Interviewer: The target is an HNH nuclease domain-containing protein from Alphaproteobacteria, and its site mixes greasy side chains with charged ones. How does a nanobody cover the first kind without stranding the second away from water?

The target sequence is: MGDTEAERAQKVRIGQDRFRVAVMDYWNRTCPFTGVVEPQLLRASHIIPWADCESDQERLNVHNGLLLSSLWDAAFDSGLVTFDDLGNAIASPSLGKSARLALALEKAPPLQLVDEQRSRLAWHRSEIWVAD

The starting nanobody is: QVQLQESGGGLVEAGGSLRLSCLGSGLISDFLYLGWFRQAPGKEREFVASISNSGGKINYADSVKGRFTISRDNAKNTVYLQMSSLKPEDTAVYYCAGTLRRGDTVWGQGTQVTVSS

Predicted structure:
């Protein structure tokens, strides 16, 4: 007998909580762009979205996560911002001036990345980022 | 395909200086960002420095701030990394890298820098 709908939803929630704990620890509980440390304002962003991961190991992999403040998370998750292999933020052409200012994109420092993160960000640039 | 070619690596004593160069086969002004990375044996490739197309946005890793300077010369189609006050922990293969318009990255082959104590 398989899981009920409620049981499956709880497994997803537990997995999301474990991912968040790992990503918080990896990024020293701080958004690299804003310096925000309040947990309520921080999101553990999947680089390859939860639904697009091929395994639970990938879903929980800390190298599949960035710790971002809410606005940065929304921009990244929606494809309005991505990152290159150097760690620089790249804005979509569709990202308007006021959003660019609110994100402080001009002052955004590069992320310090490892190769496992670079490969996943290449996927994000190809599949999620709004290049046009 | 645009290619990047590093030069200027070598053996240098601790406290010494070295200048790395990165020459592009195509115009380096076509890159959004250019930068330097390094990789010591058995370690992950780590960021060293980056410079934007305009030259107005420059970033350094904390471990090299005040010792390394990135610059570019569009007329010579070259990016430089001036390294001073070198330490044995700076020993690594140094890679030049650049980001194209669509976010793809071009990497050079690398140049070895060895700092003796």

Designer: That takes a match of shape and chemistry at each position. None of these binders has been made or tested, so every structure and outcome here is a prediction. Numbering runs sequentially along each chain, not by an antibody scheme.

Interviewer: Would binding suffer with S50T/K57L, in the binder's CDR2?

Designer: No, it is predicted to hold about steady. S50 only grazes the target's N88 and P110, whereas threonine rests against its L86. K57 hydrogen-bonds to the target backbone at L105 and A108 and leans on E106, while leucine just touches K107. A gain may offset a loss. The starting design stays.

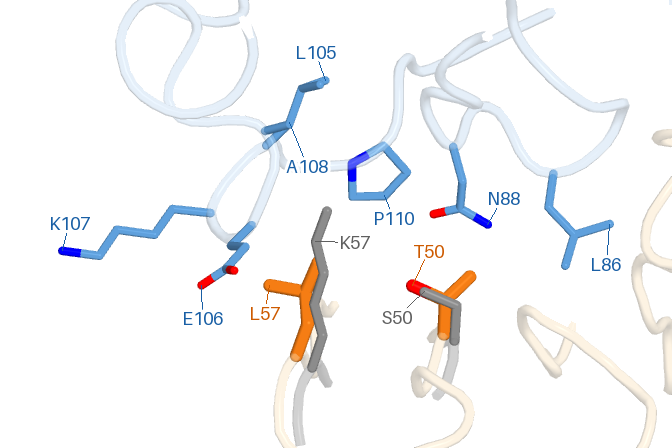
S50T/K57L near target L86, L105, K107 and A108, with old side chains gray, new ones orange and target residues blue. These views use one predicted model apiece and draw its polar contacts as dashes; only those that persist from model to model count as bonds in the text.

Interviewer: Does binding rise after A97G/G103D, in CDR3?

Designer: No, predicted binding falls sharply. The binder's A97 sits against target L86, and its G103 backbone hydrogen-bonds to target R125. The variant has no dependable pose, so either the lost methyl or the added charge could be responsible.

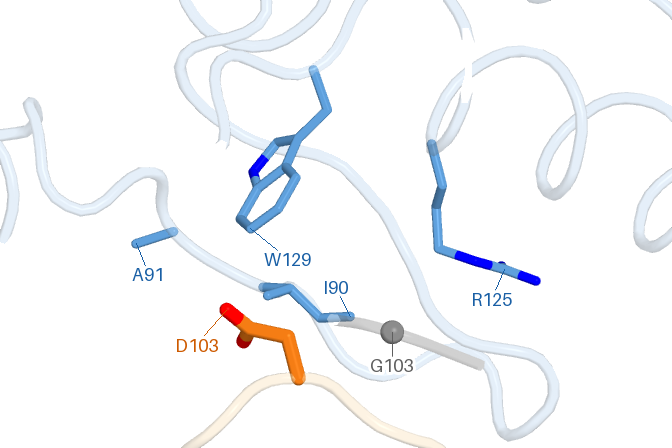
G103D with target I90, R125 and W129.

Interviewer: Does T99N/T105Y, also in CDR3, bind more or less avidly than the best design so far?

Designer: Far less avidly, in the prediction. The two threonines hydrogen-bond to and nestle against the target's D84 and D85, respectively. Larger replacements may not fit there, but the variant cannot be placed reliably and neither mutation can be singled out.

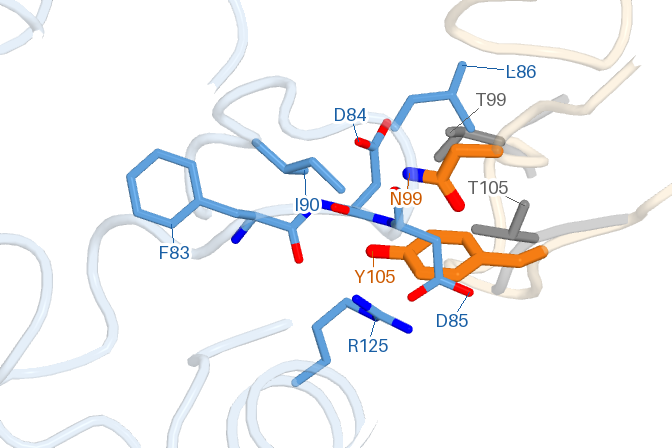
T99N/T105Y laid onto the earlier design's pose, near target D84 and D85.

Interviewer: What is your estimate for L32R, in CDR1?

Designer: It weakens binding greatly, by this estimate. The binder's L32 just brushes target I90, and with arginine no clear pose emerges. A long, charged side chain may suit that greasy neighbor poorly, or it may disturb the loop.

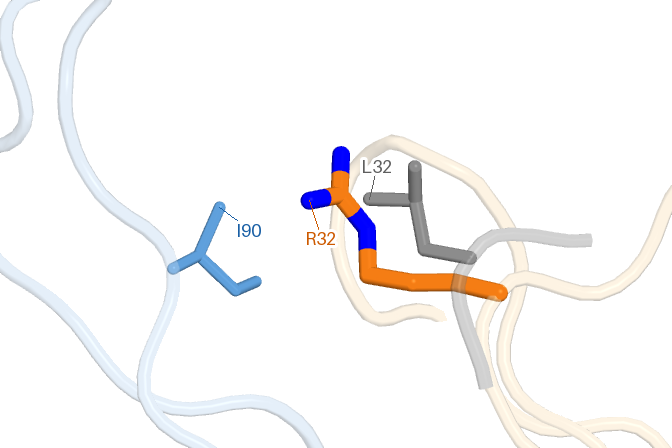
L32R beside target I90.

Interviewer: Would binding suffer with L32I/N53D, in CDR1 and CDR2?

Designer: No, predicted binding improves. Isoleucine settles against target I90, which leucine hardly reaches, while binder position 53 makes no lasting contact either way. The hydrogen bond from binder T105 to target D85 drops out. Closer hydrophobic packing is a plausible cause, though the two mutations are not separated. Both carry forward in the best design so far.

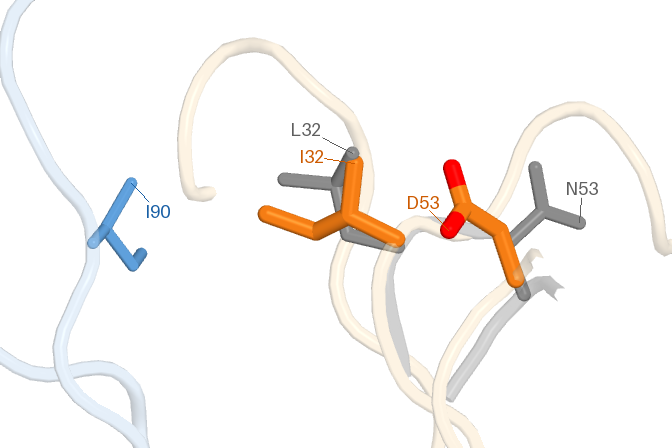
L32I/N53D with target I90.

Interviewer: Does binding rise after Y33F, in CDR1?

Designer: No, it is expected to fall. Both rings lie against N88, on a target strand, so the contacts don't explain the drop. Phenylalanine lacks only the hydroxyl, which suggests that this group is useful in these partly polar surroundings.

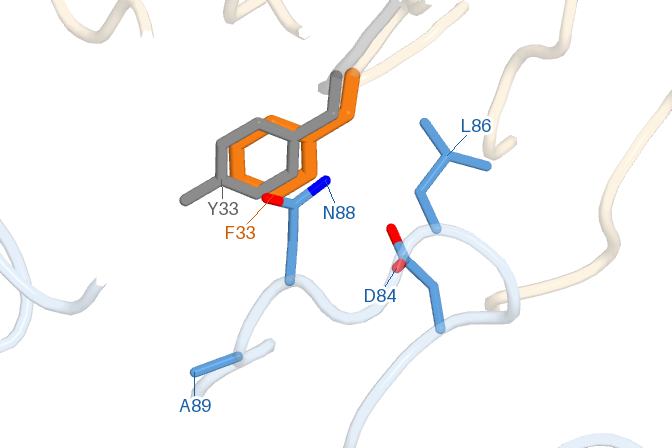
Y33F near target D84, L86 and N88.

Interviewer: Is A97G/G103E a more or less avid binder than the best design so far?

Designer: Much less avid, as modelled. A97's contact with target L86 and G103's bond to target R125 give way to an uncertain pose. A nearby arginine evidently doesn't guarantee that an acid helps, although both trials with an acid here include A97G, which could be the cause.

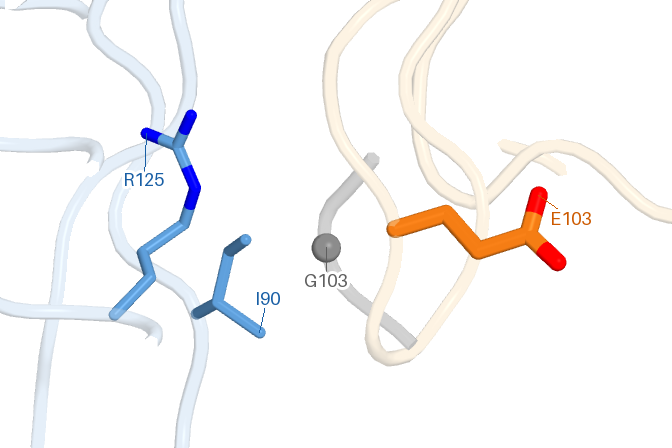
G103E laid onto the earlier design's pose, near target I90 and R125.

Interviewer: Does T99I strengthen, weaken or preserve binding?

Designer: It weakens predicted binding by a wide margin. Isoleucine touches the target's D84 and L86 but cannot hydrogen-bond to D84 as threonine does. The interface also shifts: binder F47 moves from target P110 to L86, and binder K57 lets go of L105 and E106. New contacts, including the restored T105 bond, don't compensate. Covering an aspartate without giving it a partner is probably costly.

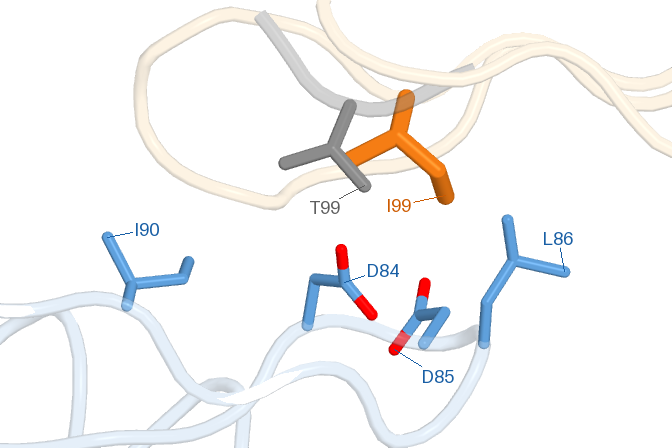
T99I with target D84 and L86.

Interviewer: Would binding suffer with I32S/Y33R, in CDR1?

Designer: Yes, heavily, according to the prediction. The pair replaces the isoleucine on target I90 and the ring on target N88, leaving no trustworthy pose. Lost packing surface is a likely reason, though I can't divide the blame.

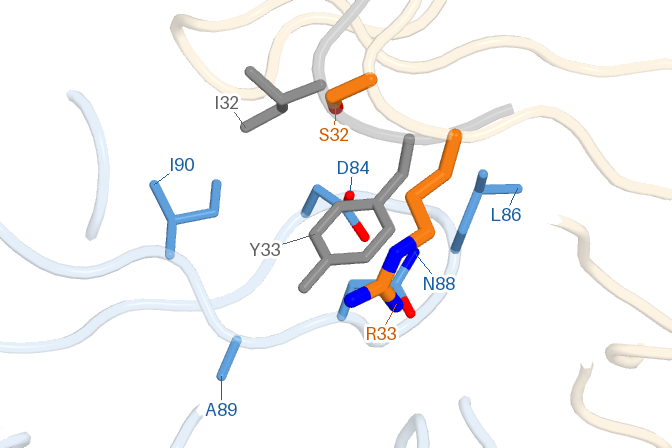
I32S/Y33R near target N88 and I90.

Interviewer: Does binding rise after Y33F/D53S?

Designer: No, computed binding falls. Phenylalanine still meets target N88, and neither aspartate nor serine at binder position 53 holds a contact. Y33F alone also falls, so the missing hydroxyl may be explanation enough.

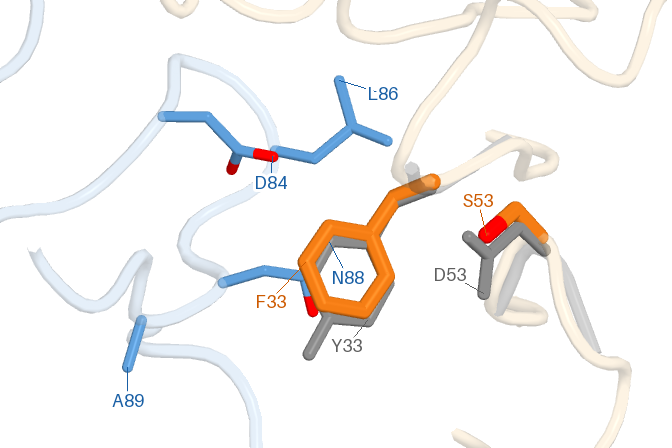
Y33F/D53S near target D84, L86 and N88.

Interviewer: How avidly does L34A/D104P, in CDR1 and CDR3, bind next to the best design so far?

Designer: Far less avidly, by prediction. Binder position 34 skims target L86 before and after, and position 104 has no stable partner. T105 regains its bond to target D85, while G103 loses its bond to target R125. Alanine may hollow out the nanobody's core, or proline may reshape CDR3.

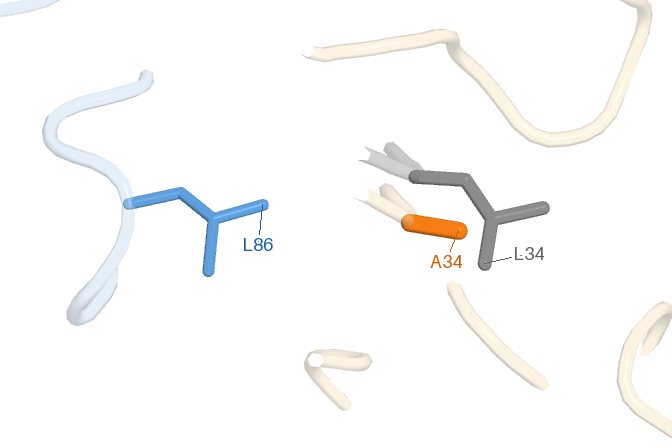
L34A beside target L86.

Interviewer: What is your estimate for G103N?

Designer: Binding weakens greatly, by this estimate. Asparagine leans on target R125, but glycine's backbone hydrogen bond to it disappears. Binder Y33 takes over target I90 from I32, and the T105 bond returns. The polar amide seems to offer too little in exchange.

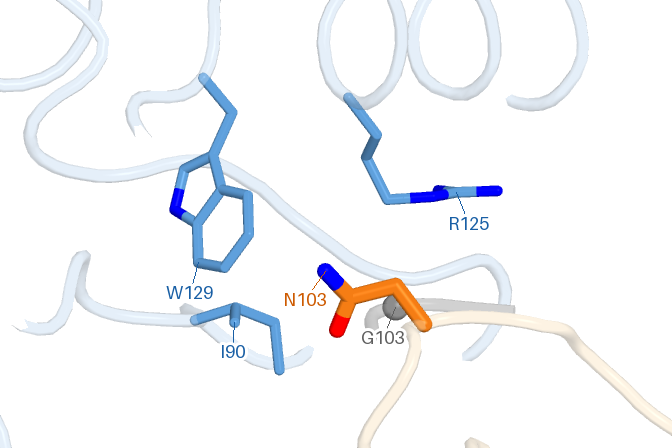
G103N with target I90, R125 and W129.

Interviewer: Would binding suffer with Y33K/L34R, in CDR1?

Designer: Yes, the predicted loss is large, and no convincing pose remains. Positive charges replace the ring on target N88 and a leucine that barely reaches target L86. That leucine probably points inward, so damage to the fold could matter as much as lost packing.

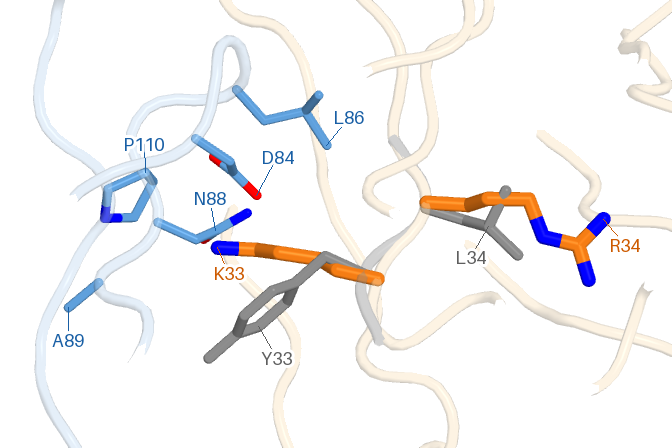
Y33K/L34R laid onto the earlier design's pose, near target L86 and N88.

Interviewer: Does binding rise after T99S?

Designer: No, it falls in the model. Serine keeps both the hydrogen bond and the contact with target D84, so the contacts show no cause. Threonine's methyl may fill space or steady the hydroxyl. With the larger drop for T99I, this suggests both groups matter.

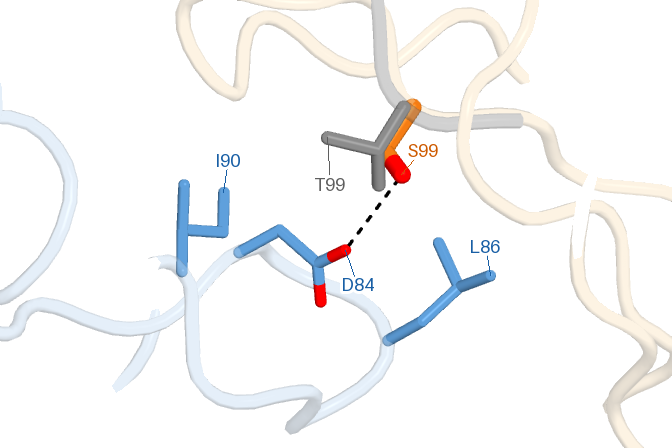
T99S with target D84, L86 and I90.

Interviewer: Does A97I/G103A bind more or less avidly than the best design so far?

Designer: About equally, by prediction. Isoleucine reaches target D85 as well as L86. Alanine keeps the backbone bond to target R125 and adds contact with R125 and W129. The binder's Y33 and F37 gain contacts too, yet there is no net benefit, perhaps because the two mutations offset each other. Neither is kept.

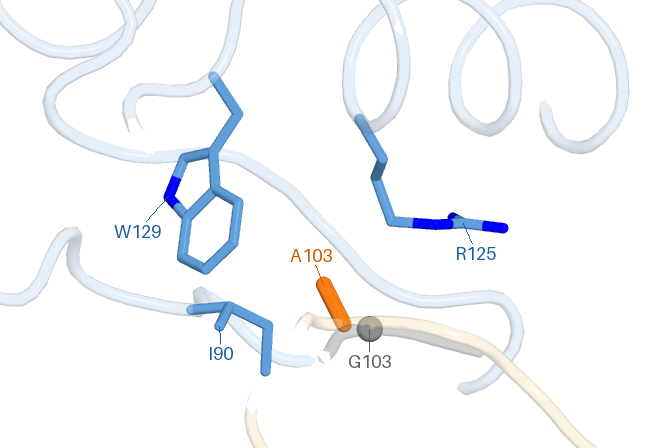
G103A with target I90, R125 and W129.

Interviewer: Does G103L strengthen, weaken or preserve binding?

Designer: It strengthens predicted binding greatly. Leucine gives up the backbone bond to target R125 but fits against I90 on a strand, R125 on a helix and W129 on a loop. Binder Y33 replaces I32 on I90, and T105 regains its bond to D85. Those shifts also accompany G103N, so the gain probably comes from leucine's hydrophobic bulk, which suits an isoleucine, a tryptophan and an arginine's carbon chain. This becomes the best design so far.

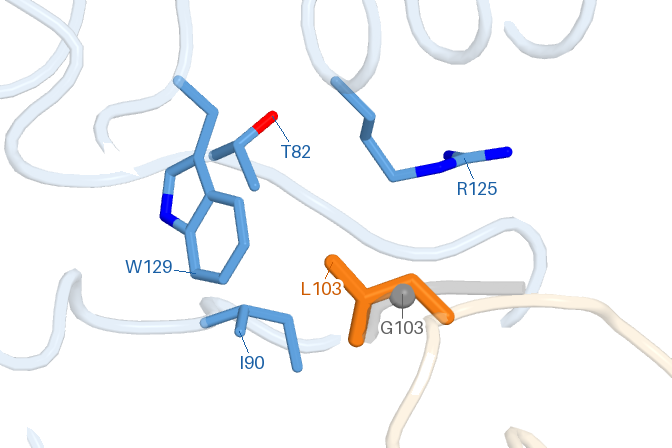
G103L with target T82, I90, R125 and W129.

Interviewer: Would binding suffer with G35S, in CDR1?

Designer: Yes, it is predicted to decline. Glycine grazes target L86, and serine grazes N88 too. Elsewhere, binder N59 picks up target P109, and binder T105 and W107 reach L86, so lost contacts aren't the explanation. A hydroxyl may be awkward in this tight space, and glycine stays.

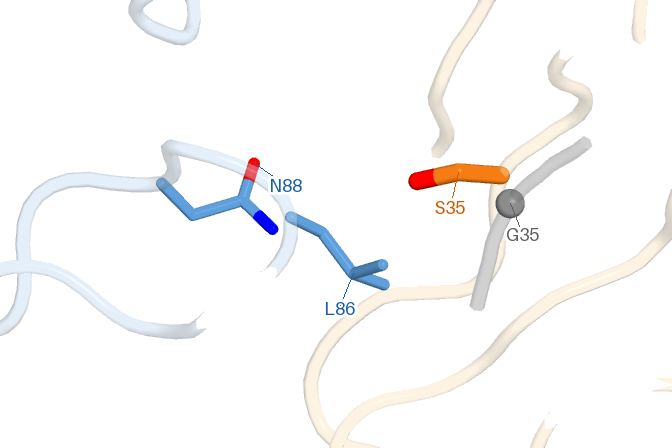
G35S with target L86 and N88.

Interviewer: Which design comes out best overall?

Designer: The one carrying L32I/N53D/G103L. It has a confidently modelled interface and is predicted to bind far better than the start.

Its sequence is: QVQLQESGGGLVEAGGSLRLSCLGSGLISDFIYLGWFRQAPGKEREFVASISDSGGKINYADSVKGRFTISRDNAKNTVYLQMSSLKPEDTAVYYCAGTLRRLDTVWGQGTQVTVSS

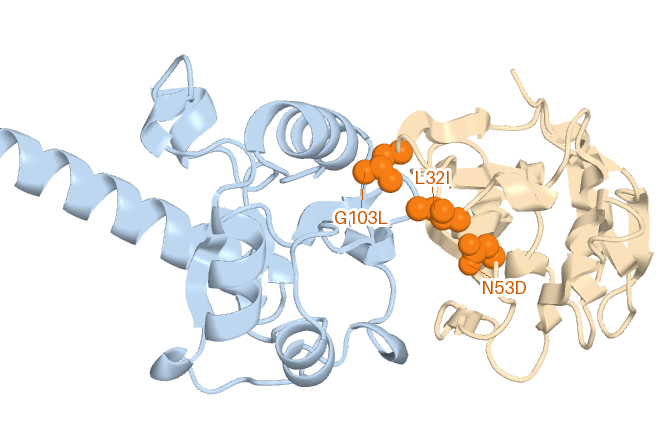
The final complex, with the target pale blue, the binder pale orange and side chains that differ from the start as orange spheres.

Interviewer: What does this target want from a binder?

Designer: The predictions favor a hydrophobic side chain, leucine among those tried, at binder position 103, against the target's I90, R125 and W129. They favor threonine at 99, bonded to target D84, and tyrosine at 33, over target N88 and I90. Isoleucine at 32 is favored only in company with D53, and it no longer packs on I90 in the final design.

Around these, the binder's F37 and A97 cover target L86, F47 and N59 meet target P110, and T105 bonds to target D85. Binder K57 holds the target backbone, though a variant without it fares about as well.

The predictions argue against arginine at 32, asparagine at 103, serine at 35, and removing either the hydroxyl of Y33 or the hydroxyl or methyl of T99. Acids at 103, positive charges at 33 and 34, glycine at 97 and the L34A/D104P combination fare badly too, but are seen only in pairs. Extra contacts alone are a poor guide: the predictions favor nonpolar bulk on the greasy patch and small hydrogen-bond donors beside the aspartates.